User: A phenylalanine on one of the target's helices has several binder side chains gathered around it. The target is a helix-turn-helix domain-containing protein from Bacillaceae, and the binder is an 87-residue minibinder.

Target: MIYLFGKRITTLRKKAGLTQEELAKKLNVTRSALSQYELGTREPNYDLLLKIADFFEVTVDYLIGRSDNPDYKIIDDNKIESDPDLQIAFHAASDFSEEARKQTIDFINYIREKEKKSGRTFKKNKDRNK

Starting binder: SPKTQAEKTLRVFEFVANNPHGRPILIRAIFRLLARLRDKGAMIDEMKKQYKGFDFRALYEKAKNASDEEAIEIMKDFIEKFKEANQ

Backbone model:
């Protein structure tokens, strides 16, 4: 997991044409820390996982080795596990009271539902085909 | 109804901001979700009204680059302004 995470970060960084220093600045970590993450000698926390997933537009599952598919943009998946924001919310809300957890998840599902319905005019217009 | 949804939404923002351990990751996720929703043109009219004047991409970038305590303060500042805008 930690070794695969490091290899995947190196691959994504090189595909984006970034040096370790440039990516480290974008992630607000030191270049030395980024080198340790890429080498697999240092384990990222969830906050860094989310930052990396957001920056490269990949899933947390891909970064941690639960999936070989980096692309989460297939909206029709409909599963919470395929959206990094839903995955983080589900995990982070596990410590909440029952009421707070329910309301937090309901809010995120509400936003997601609106995105899916209106995004059928397609997020391709905004992200890939511009 | 729009008022009921705004109240539920506000409660969620407050849960996230006032959790004893803080959930900066969830704060960043909420701002990114709202930024993504706006970027796709997927906000319904009620959301456009509720969120008028907020730059969620900028809020996300600020919270992404902030310490955990700073991210919590960013969310608390947002909540105050959201309440004012939706009185």
């Amino acid at each position: 997991m930690i070794y695969l995470f490091g290899k995947r970060i190196t691959t994504l960084r090189k595909k984006a044409g970034l040096t370790q220093e440039e990516l480290a600045k974008k992630l607000n970590v030191t270049r030395s820390a980024l080198s340790q993450y890429e080498l697999g000698t240092r384990e990222p926390n969830y906050d860094l996982l989310l930052k990396i997933a957001d920056f490269f537009e990949v899933t947390v599952d891909y970064l941690i080795g639960r999936s070989d598919n980096p692309d989460y943009k297939i909206i029709d998946d409909n599963k919470i596990e395929s959206d990094p924001d839903l995955q983080i919310a589900f995990h982070a809300a596990s410590d909440f009271s029952e009421e707070a957890r329910k309301q937090t998840i309901d809010f995120i599902n509400y936003i997601r539902e609106k995105e899916k319905k209106s995004g059928r005019t397609f997020k391709k217009n905004k992200d890939r085909n511009k | 109804s729009p008022k009921t949804q705004a109240e539920k939404t506000l409660r969620v923002f407050e849960f996230v901001a006032n959790n004893p351990h803080g959930r900066p990751i969830l704060i960043r996720a909420i701002f990114r979700l709202l930024a993504r929703l706006r970027d796709k043109g997927a906000m319904i009219d009620e959301m456009k009204k509720q969120y008028k004047g907020f730059d969620f991409r900028a809020l996300y970038e600020k919270a992404k680059n902030a310490s955990d305590e700073e991210a919590i303060e960013i969310m608390k500042d947002f909540i105050e302004k959201f309440k004012e805008a939706n009185q």

How do they fit together?

Model: That residue is the target's Phe107, met by Thr9, Val12 and Phe13 of binder helix 1 and Ile30 of helix 2. Helix 2 also pairs basic side chains with target acids. All structures and binding effects here come from computation, not measurement. Each candidate is built on, and compared with, the incumbent, the best design so far.

User: Take R28L with D39K, at two helix 2 positions lacking steady target contact. Do they undermine what the incumbent does well?

Model: Yes, predicted binding falls sharply. No reliable pose emerges, so contacts cannot explain the loss or assign it to either edit.

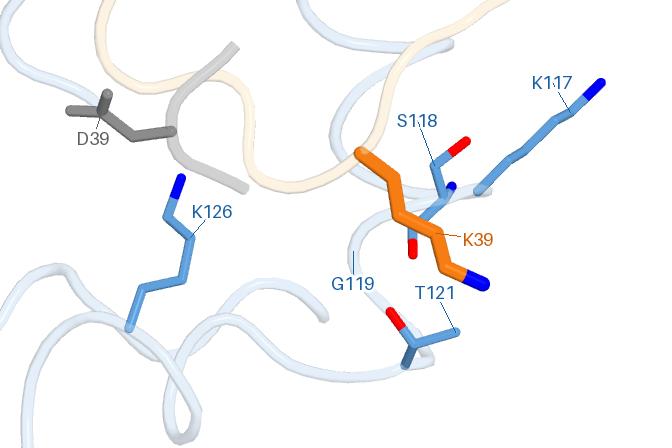
D39K near target Lys117, Ser118 and Lys126, with the old side chain gray, the new one orange and target residues blue. Here and below, any dashes link polar atoms that lie close in one sampled model; the text follows the consensus of the predictions, so the two can differ.

User: Binder Phe15, in helix 1, rests against target Ala100 and Gln103. Is the F15E version a better binder?

Model: No, it is predicted to be poorer. Its placement is uncertain, but a charged carboxylate probably replaces the ring's broad packing surface badly.

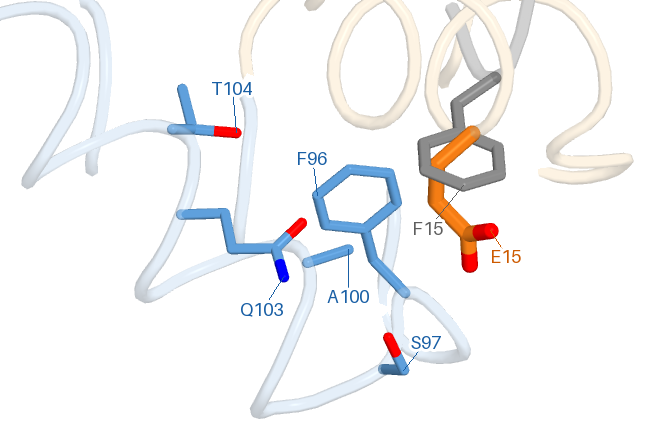
F15E beside target Phe96, Ala100 and Gln103.

User: Binder Arg36, in helix 2, forms salt bridges with target Asp83, Asp85 and Glu115. Would R36Y mature affinity?

Model: No, it erodes predicted affinity severely. There is no dependable pose to inspect, though a neutral tyrosine presumably leaves that acidic cluster without its positive partner.

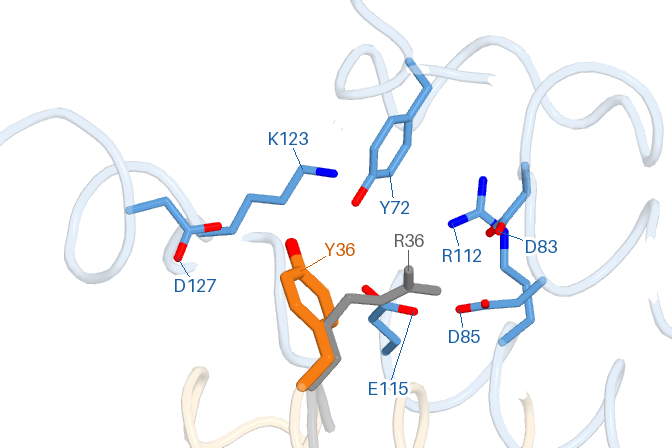
R36Y among target Asp83, Asp85, Arg112 and Glu115.

User: True or false: R36L, replacing the same bridging arginine, would favor binding.

Model: False; it is expected to disfavor binding strongly. The pose is again unresolved. Leucine offers hydrocarbon but no charge, so the lost salt bridges are the likely cause.

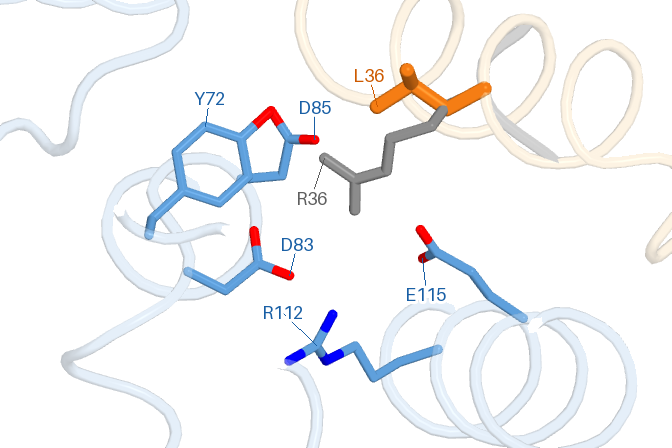
R36L near target Asp83, Asp85 and Glu115.

User: Ile44, in a binder loop, lies against target Lys114. Does I44D undermine the incumbent's strengths?

Model: No, it builds on them, improving predicted binding. Asp44 forms a salt bridge with that lysine, whose charged tip probably suits an acid better than a hydrophobic neighbor. I44D is carried forward.

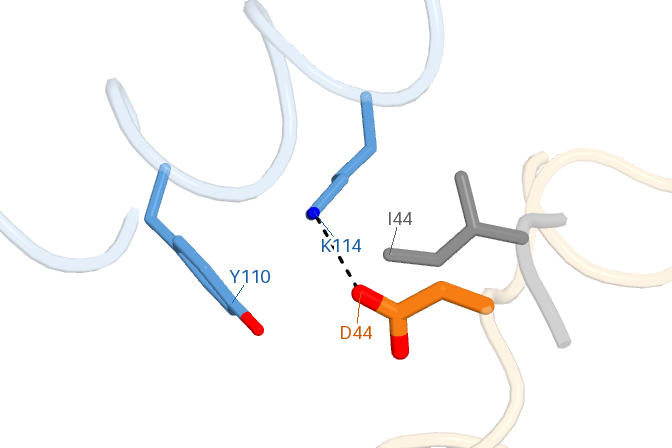
I44D beside target Tyr110 and Lys114.

User: Binder Ile30 touches target Phe107, while Ala42, in a binder loop, grazes target Lys114, Glu115 and Ser118. Does I30Y with A42I make a better binder?

Model: No, a much poorer one is predicted. Tyr30 meets target Thr104 and Phe107, and Ile42 meets target Lys114 and Glu115. However, the binder shifts: its Leu33 and Leu34 reach Phe107 while its Val12 and Phe13 lose that ring. Added bulk from either edit may displace helix 1.

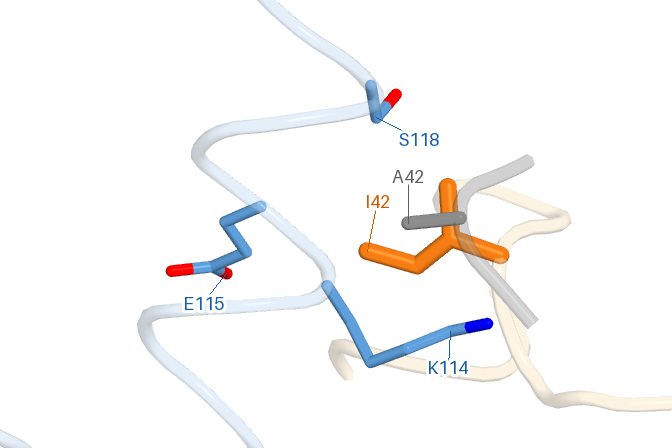
A42I near target Lys114, Glu115 and Ser118.

User: Would F15A, removing the binder's ring from target Ala100 and Gln103, count as affinity maturation?

Model: No, computed affinity declines. Ala15 scarcely reaches either residue, suggesting that a methyl group is too small to cover this patch.

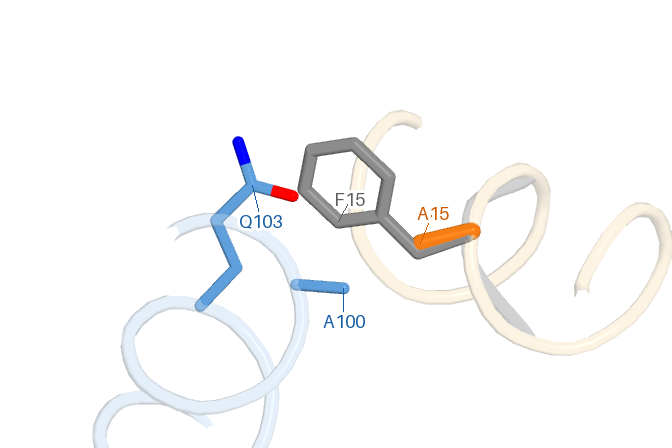
F15A opposite target Ala100 and Gln103.

User: Binder Arg11, in helix 1, only brushes target Gln103, which binder Phe15 covers along with Ala100. True or false: R11E with F15N would favor binding.

Model: False; the pair is predicted to disfavor it. Both new residues hydrogen-bond to target Gln103, and Asn15 still touches target Ala100. Such bonds compete with water and may not repay the lost ring, although the charge reversal could also contribute.

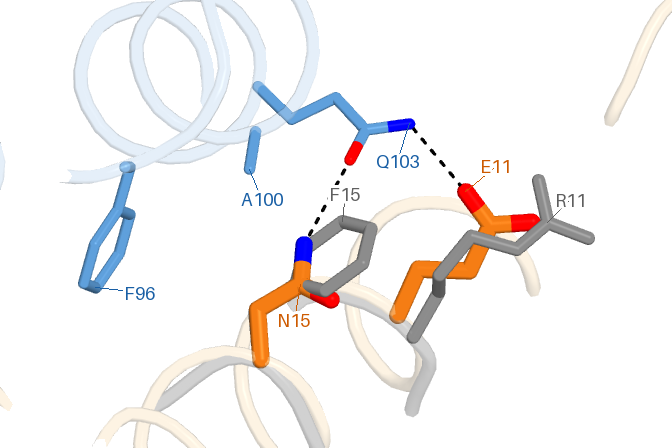
F15N and R11E near target Phe96, Ala100 and Gln103.

User: In binder helix 2, Ala29 touches target Ala89, and Lys40 forms a salt bridge with target Glu115. Does A29L with K40Y undermine the incumbent?

Model: No, it builds on it, with better modelled binding. Leu29 spans target Asp85 and Ala89, while Tyr40 lies against Glu115 without the salt bridge. Binder Leu33 gains target Ile108, though binder Arg36 loses target Asp83. Broader packing may outweigh the lost charge pairs, but neither edit can be credited alone. Both join I44D in the incumbent.

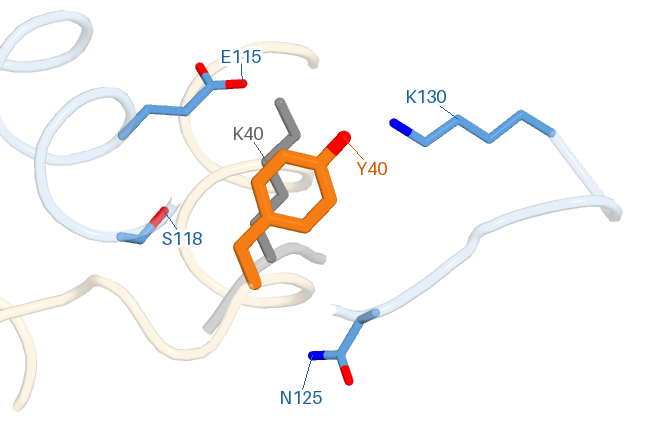
K40Y beside target Glu115, Ser118 and Asn125.

User: Binder Leu37, in helix 2, sits against target Ile111, Lys114 and Glu115, and binder Arg11 skims target Gln103. Is the candidate with R11M and L37Y a better binder?

Model: No, it is predicted to be far poorer. Met11 has no consistent partner, and Tyr37 keeps target Ile111 and Lys114 but loses Glu115. The ring may fit badly, or the arginine's charge may be missed.

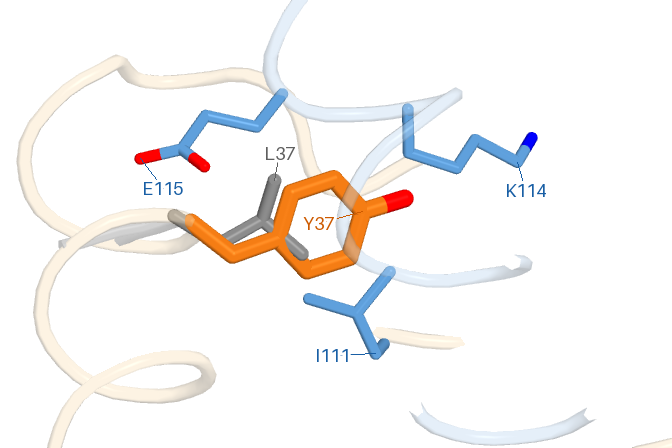
L37Y against target Ile111, Lys114 and Glu115.

User: Binder Val16, in helix 1, has no steady contact. Arg23, in binder helix 2, hydrogen-bonds to the target's Ala92 backbone, pairs with its Asp95 and touches its Phe96. Would V16K with R23E mature affinity?

Model: No, predicted affinity drops steeply, and no trustworthy pose remains. Glutamate might repel target Asp95, or lysine might bring charge too near the hydrophobic interface. The two effects cannot be separated.

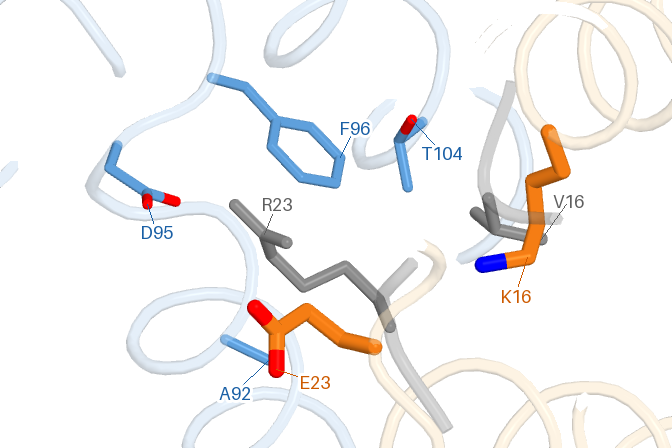
R23E and V16K near target Ala92, Asp95, Phe96 and Thr104.

User: Binder Arg36 now bridges target Asp85 and Glu115. True or false: R36L would favor binding in this incumbent.

Model: False; it again heavily disfavors predicted binding and leaves the pose uncertain. The packing added nearby apparently cannot stand in for those salt bridges.

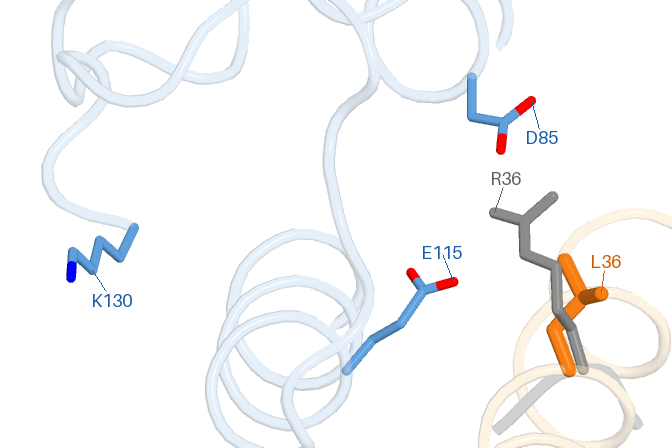
R36L beside target Asp85 and Glu115.

User: Asn19, in a binder loop, is just within reach of target Phe96. Does N19Y undermine the incumbent?

Model: No, it keeps pace in predicted binding. Tyr19 only grazes target Phe96 and Ser97, though binder Pro20 now meets Phe96. The new ring probably buries too little surface to matter, and the incumbent stays.

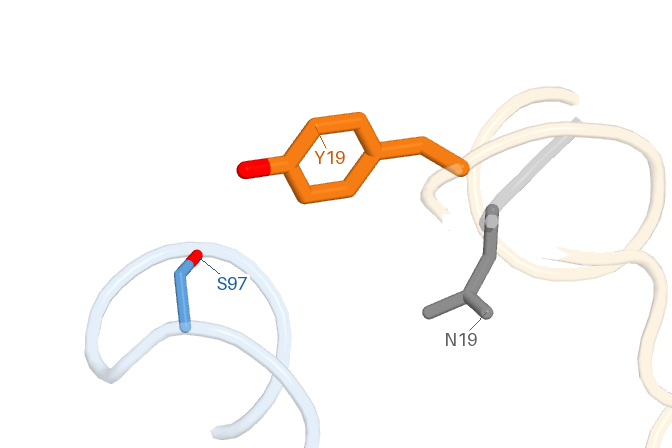
N19Y near target Ser97.

User: Binder Arg11 still makes only glancing contact with target Gln103. Does R11L alone give a better binder?

Model: No, the prediction is a poorer one. Leu11 makes the same faint contact, so the contacts leave this unexplained. Longer-range attraction between arginine and target acids is one possibility.

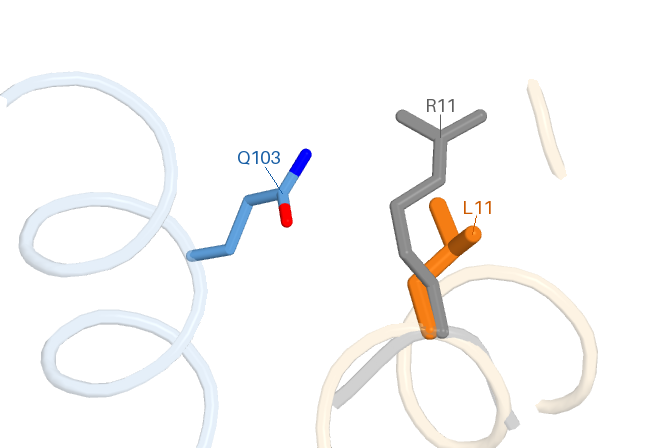
R11L beside target Gln103.

User: Tyr51, in binder helix 3, lightly touches target Phe107. Would Y51I be an affinity-maturing edit?

Model: No, it erodes expected affinity. Ile51 has no lasting target contact, and binder Met47 loses target Lys114. The tyrosine may help hold helix 3 in position.

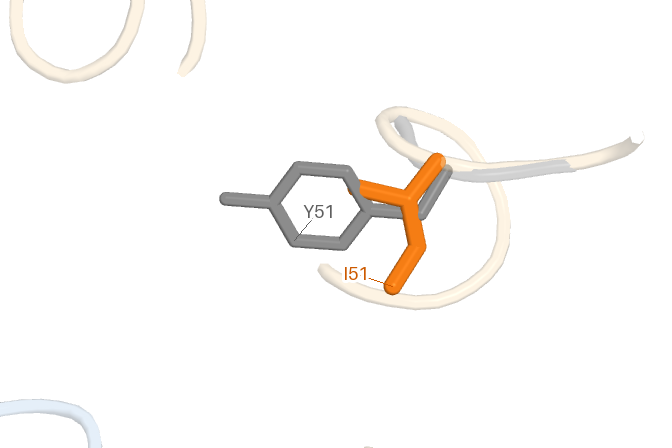
Y51I, with no target residue close enough to be drawn.

User: True or false: R23G, removing the binder side chain that engages target Ala92, Asp95 and Phe96, would favor binding.

Model: True, according to the prediction. Gly23 hardly touches target Phe96, but binder Ile25 gains target Ala92, and binder Leu26 gains target Thr104. Removing the long side chain may let helix 2 settle more snugly, repaying the lost polar bonds. R23G joins the incumbent.

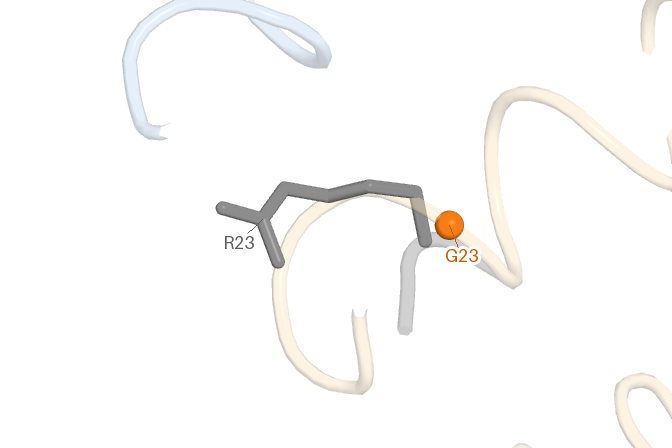
R23G, with no target residue near enough to appear.

User: Next door in helix 2, binder Gly22 skims target Ala92 and Phe96. Does G22V undermine this incumbent?

Model: Yes, modelled binding weakens. Val22 presses against target Ala92, Asp95 and Phe96, but binder Ile25, Leu26 and Leu29 lose target Ala92, Ala93 and Ile88, respectively. The branched side chain seems to act as a wedge.

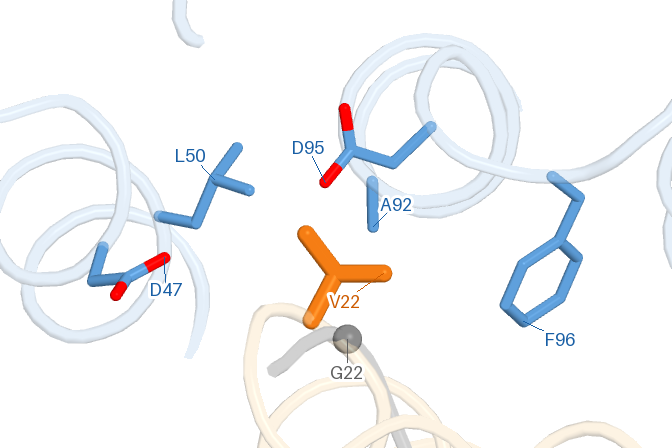
G22V among target Ala92, Asp95 and Phe96.

User: Binder Phe15 covers target Ala100 and Gln103, and binder Asn19 now rests on target Phe96. Is the version with F15E and N19L a better binder?

Model: No, it is computed to be poorer. Glu15 touches target Phe96 and Ala100 but loses Gln103, while Leu19 meets target Asp95 and Phe96. Losing the ring plausibly costs, as with F15E alone, but the leucine's share is unknown.

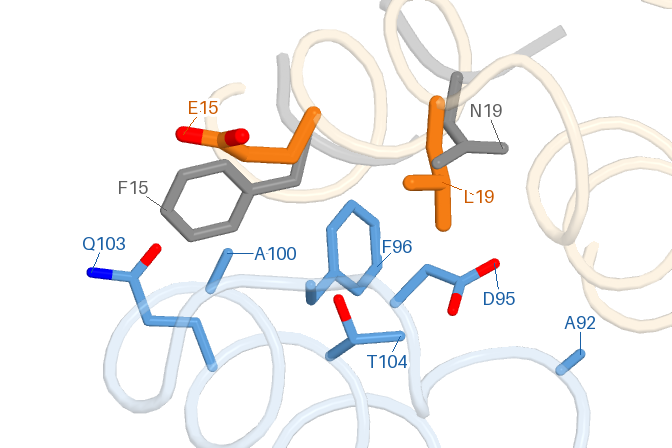
F15E and N19L near target Asp95, Phe96, Ala100 and Gln103.

User: Binder Leu29 contacts target Asp85, Ile88 and Ala89, and binder Arg36 bridges target Asp85 and Glu115. Would L29F with R36K mature affinity?

Model: No, it erodes predicted affinity greatly. Phe29 lies against target Asp85, Leu86 and Ile108, while Lys36 loses both bridges and merely brushes target Phe122. Lysine may lack arginine's reach and forked tip, or the new ring may disturb the area around Asp85.

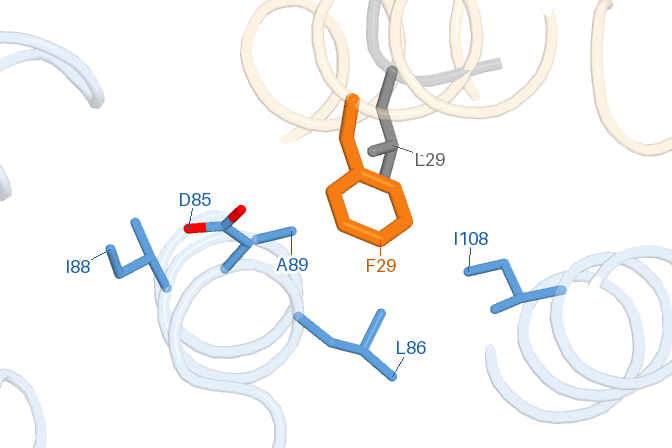
L29F among target Asp85, Leu86, Ile88, Ala89 and Ile108.

User: Which design is best overall?

Model: The one carrying R23G, A29L, K40Y and I44D. It is predicted to bind far better than the start, with a confidently modelled interface.

Its sequence: SPKTQAEKTLRVFEFVANNPHGGPILIRLIFRLLARLRDYGAMDDEMKKQYKGFDFRALYEKAKNASDEEAIEIMKDFIEKFKEANQ

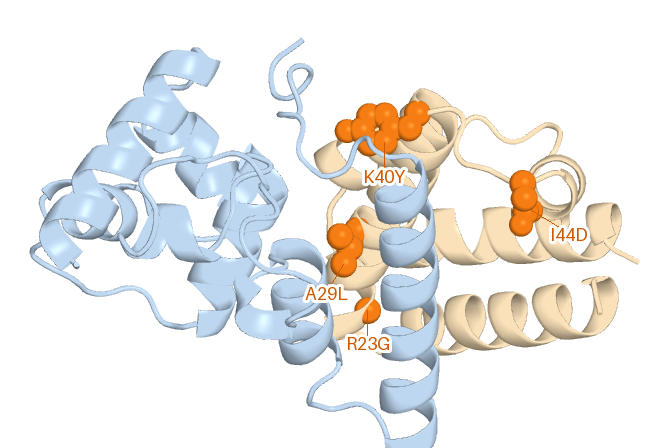
The whole final complex, with the target pale blue, the binder pale orange and side chains that differ from the start as orange spheres.

User: What does this target want from a binder?

Model: The predictions favor a hydrophobic center bordered by matched charges. Binder Thr9, Val12, Phe13 and Ile30 surround target Phe107, while binder Ile25, Leu26, Leu33 and Leu37 extend the packing along helix 2. At binder position 15, phenylalanine over target Ala100 and Gln103 is preferred to small, polar or acidic replacements. Binder Leu29 and Tyr40 are favored as a pair.

Among the charges, the predictions favor arginine at binder position 36, between target Asp85 and Glu115, and aspartate at 44, facing target Lys114. Binder Arg32 bridges target Asp54 and Asp85, though no candidate tests it. Binder Arg11, which pairs with target Glu99 in the final model, and binder Tyr51 both look worth keeping.

Near target Ala92 and Phe96, the predictions favor glycine at binder positions 22 and 23. They argue against removing the binder's Arg36 or Phe15, and against bulk that wins local contacts at its neighbors' expense. Aromatic rings at binder positions 29, 30 and 37 also call for caution, although each appears only alongside a second edit.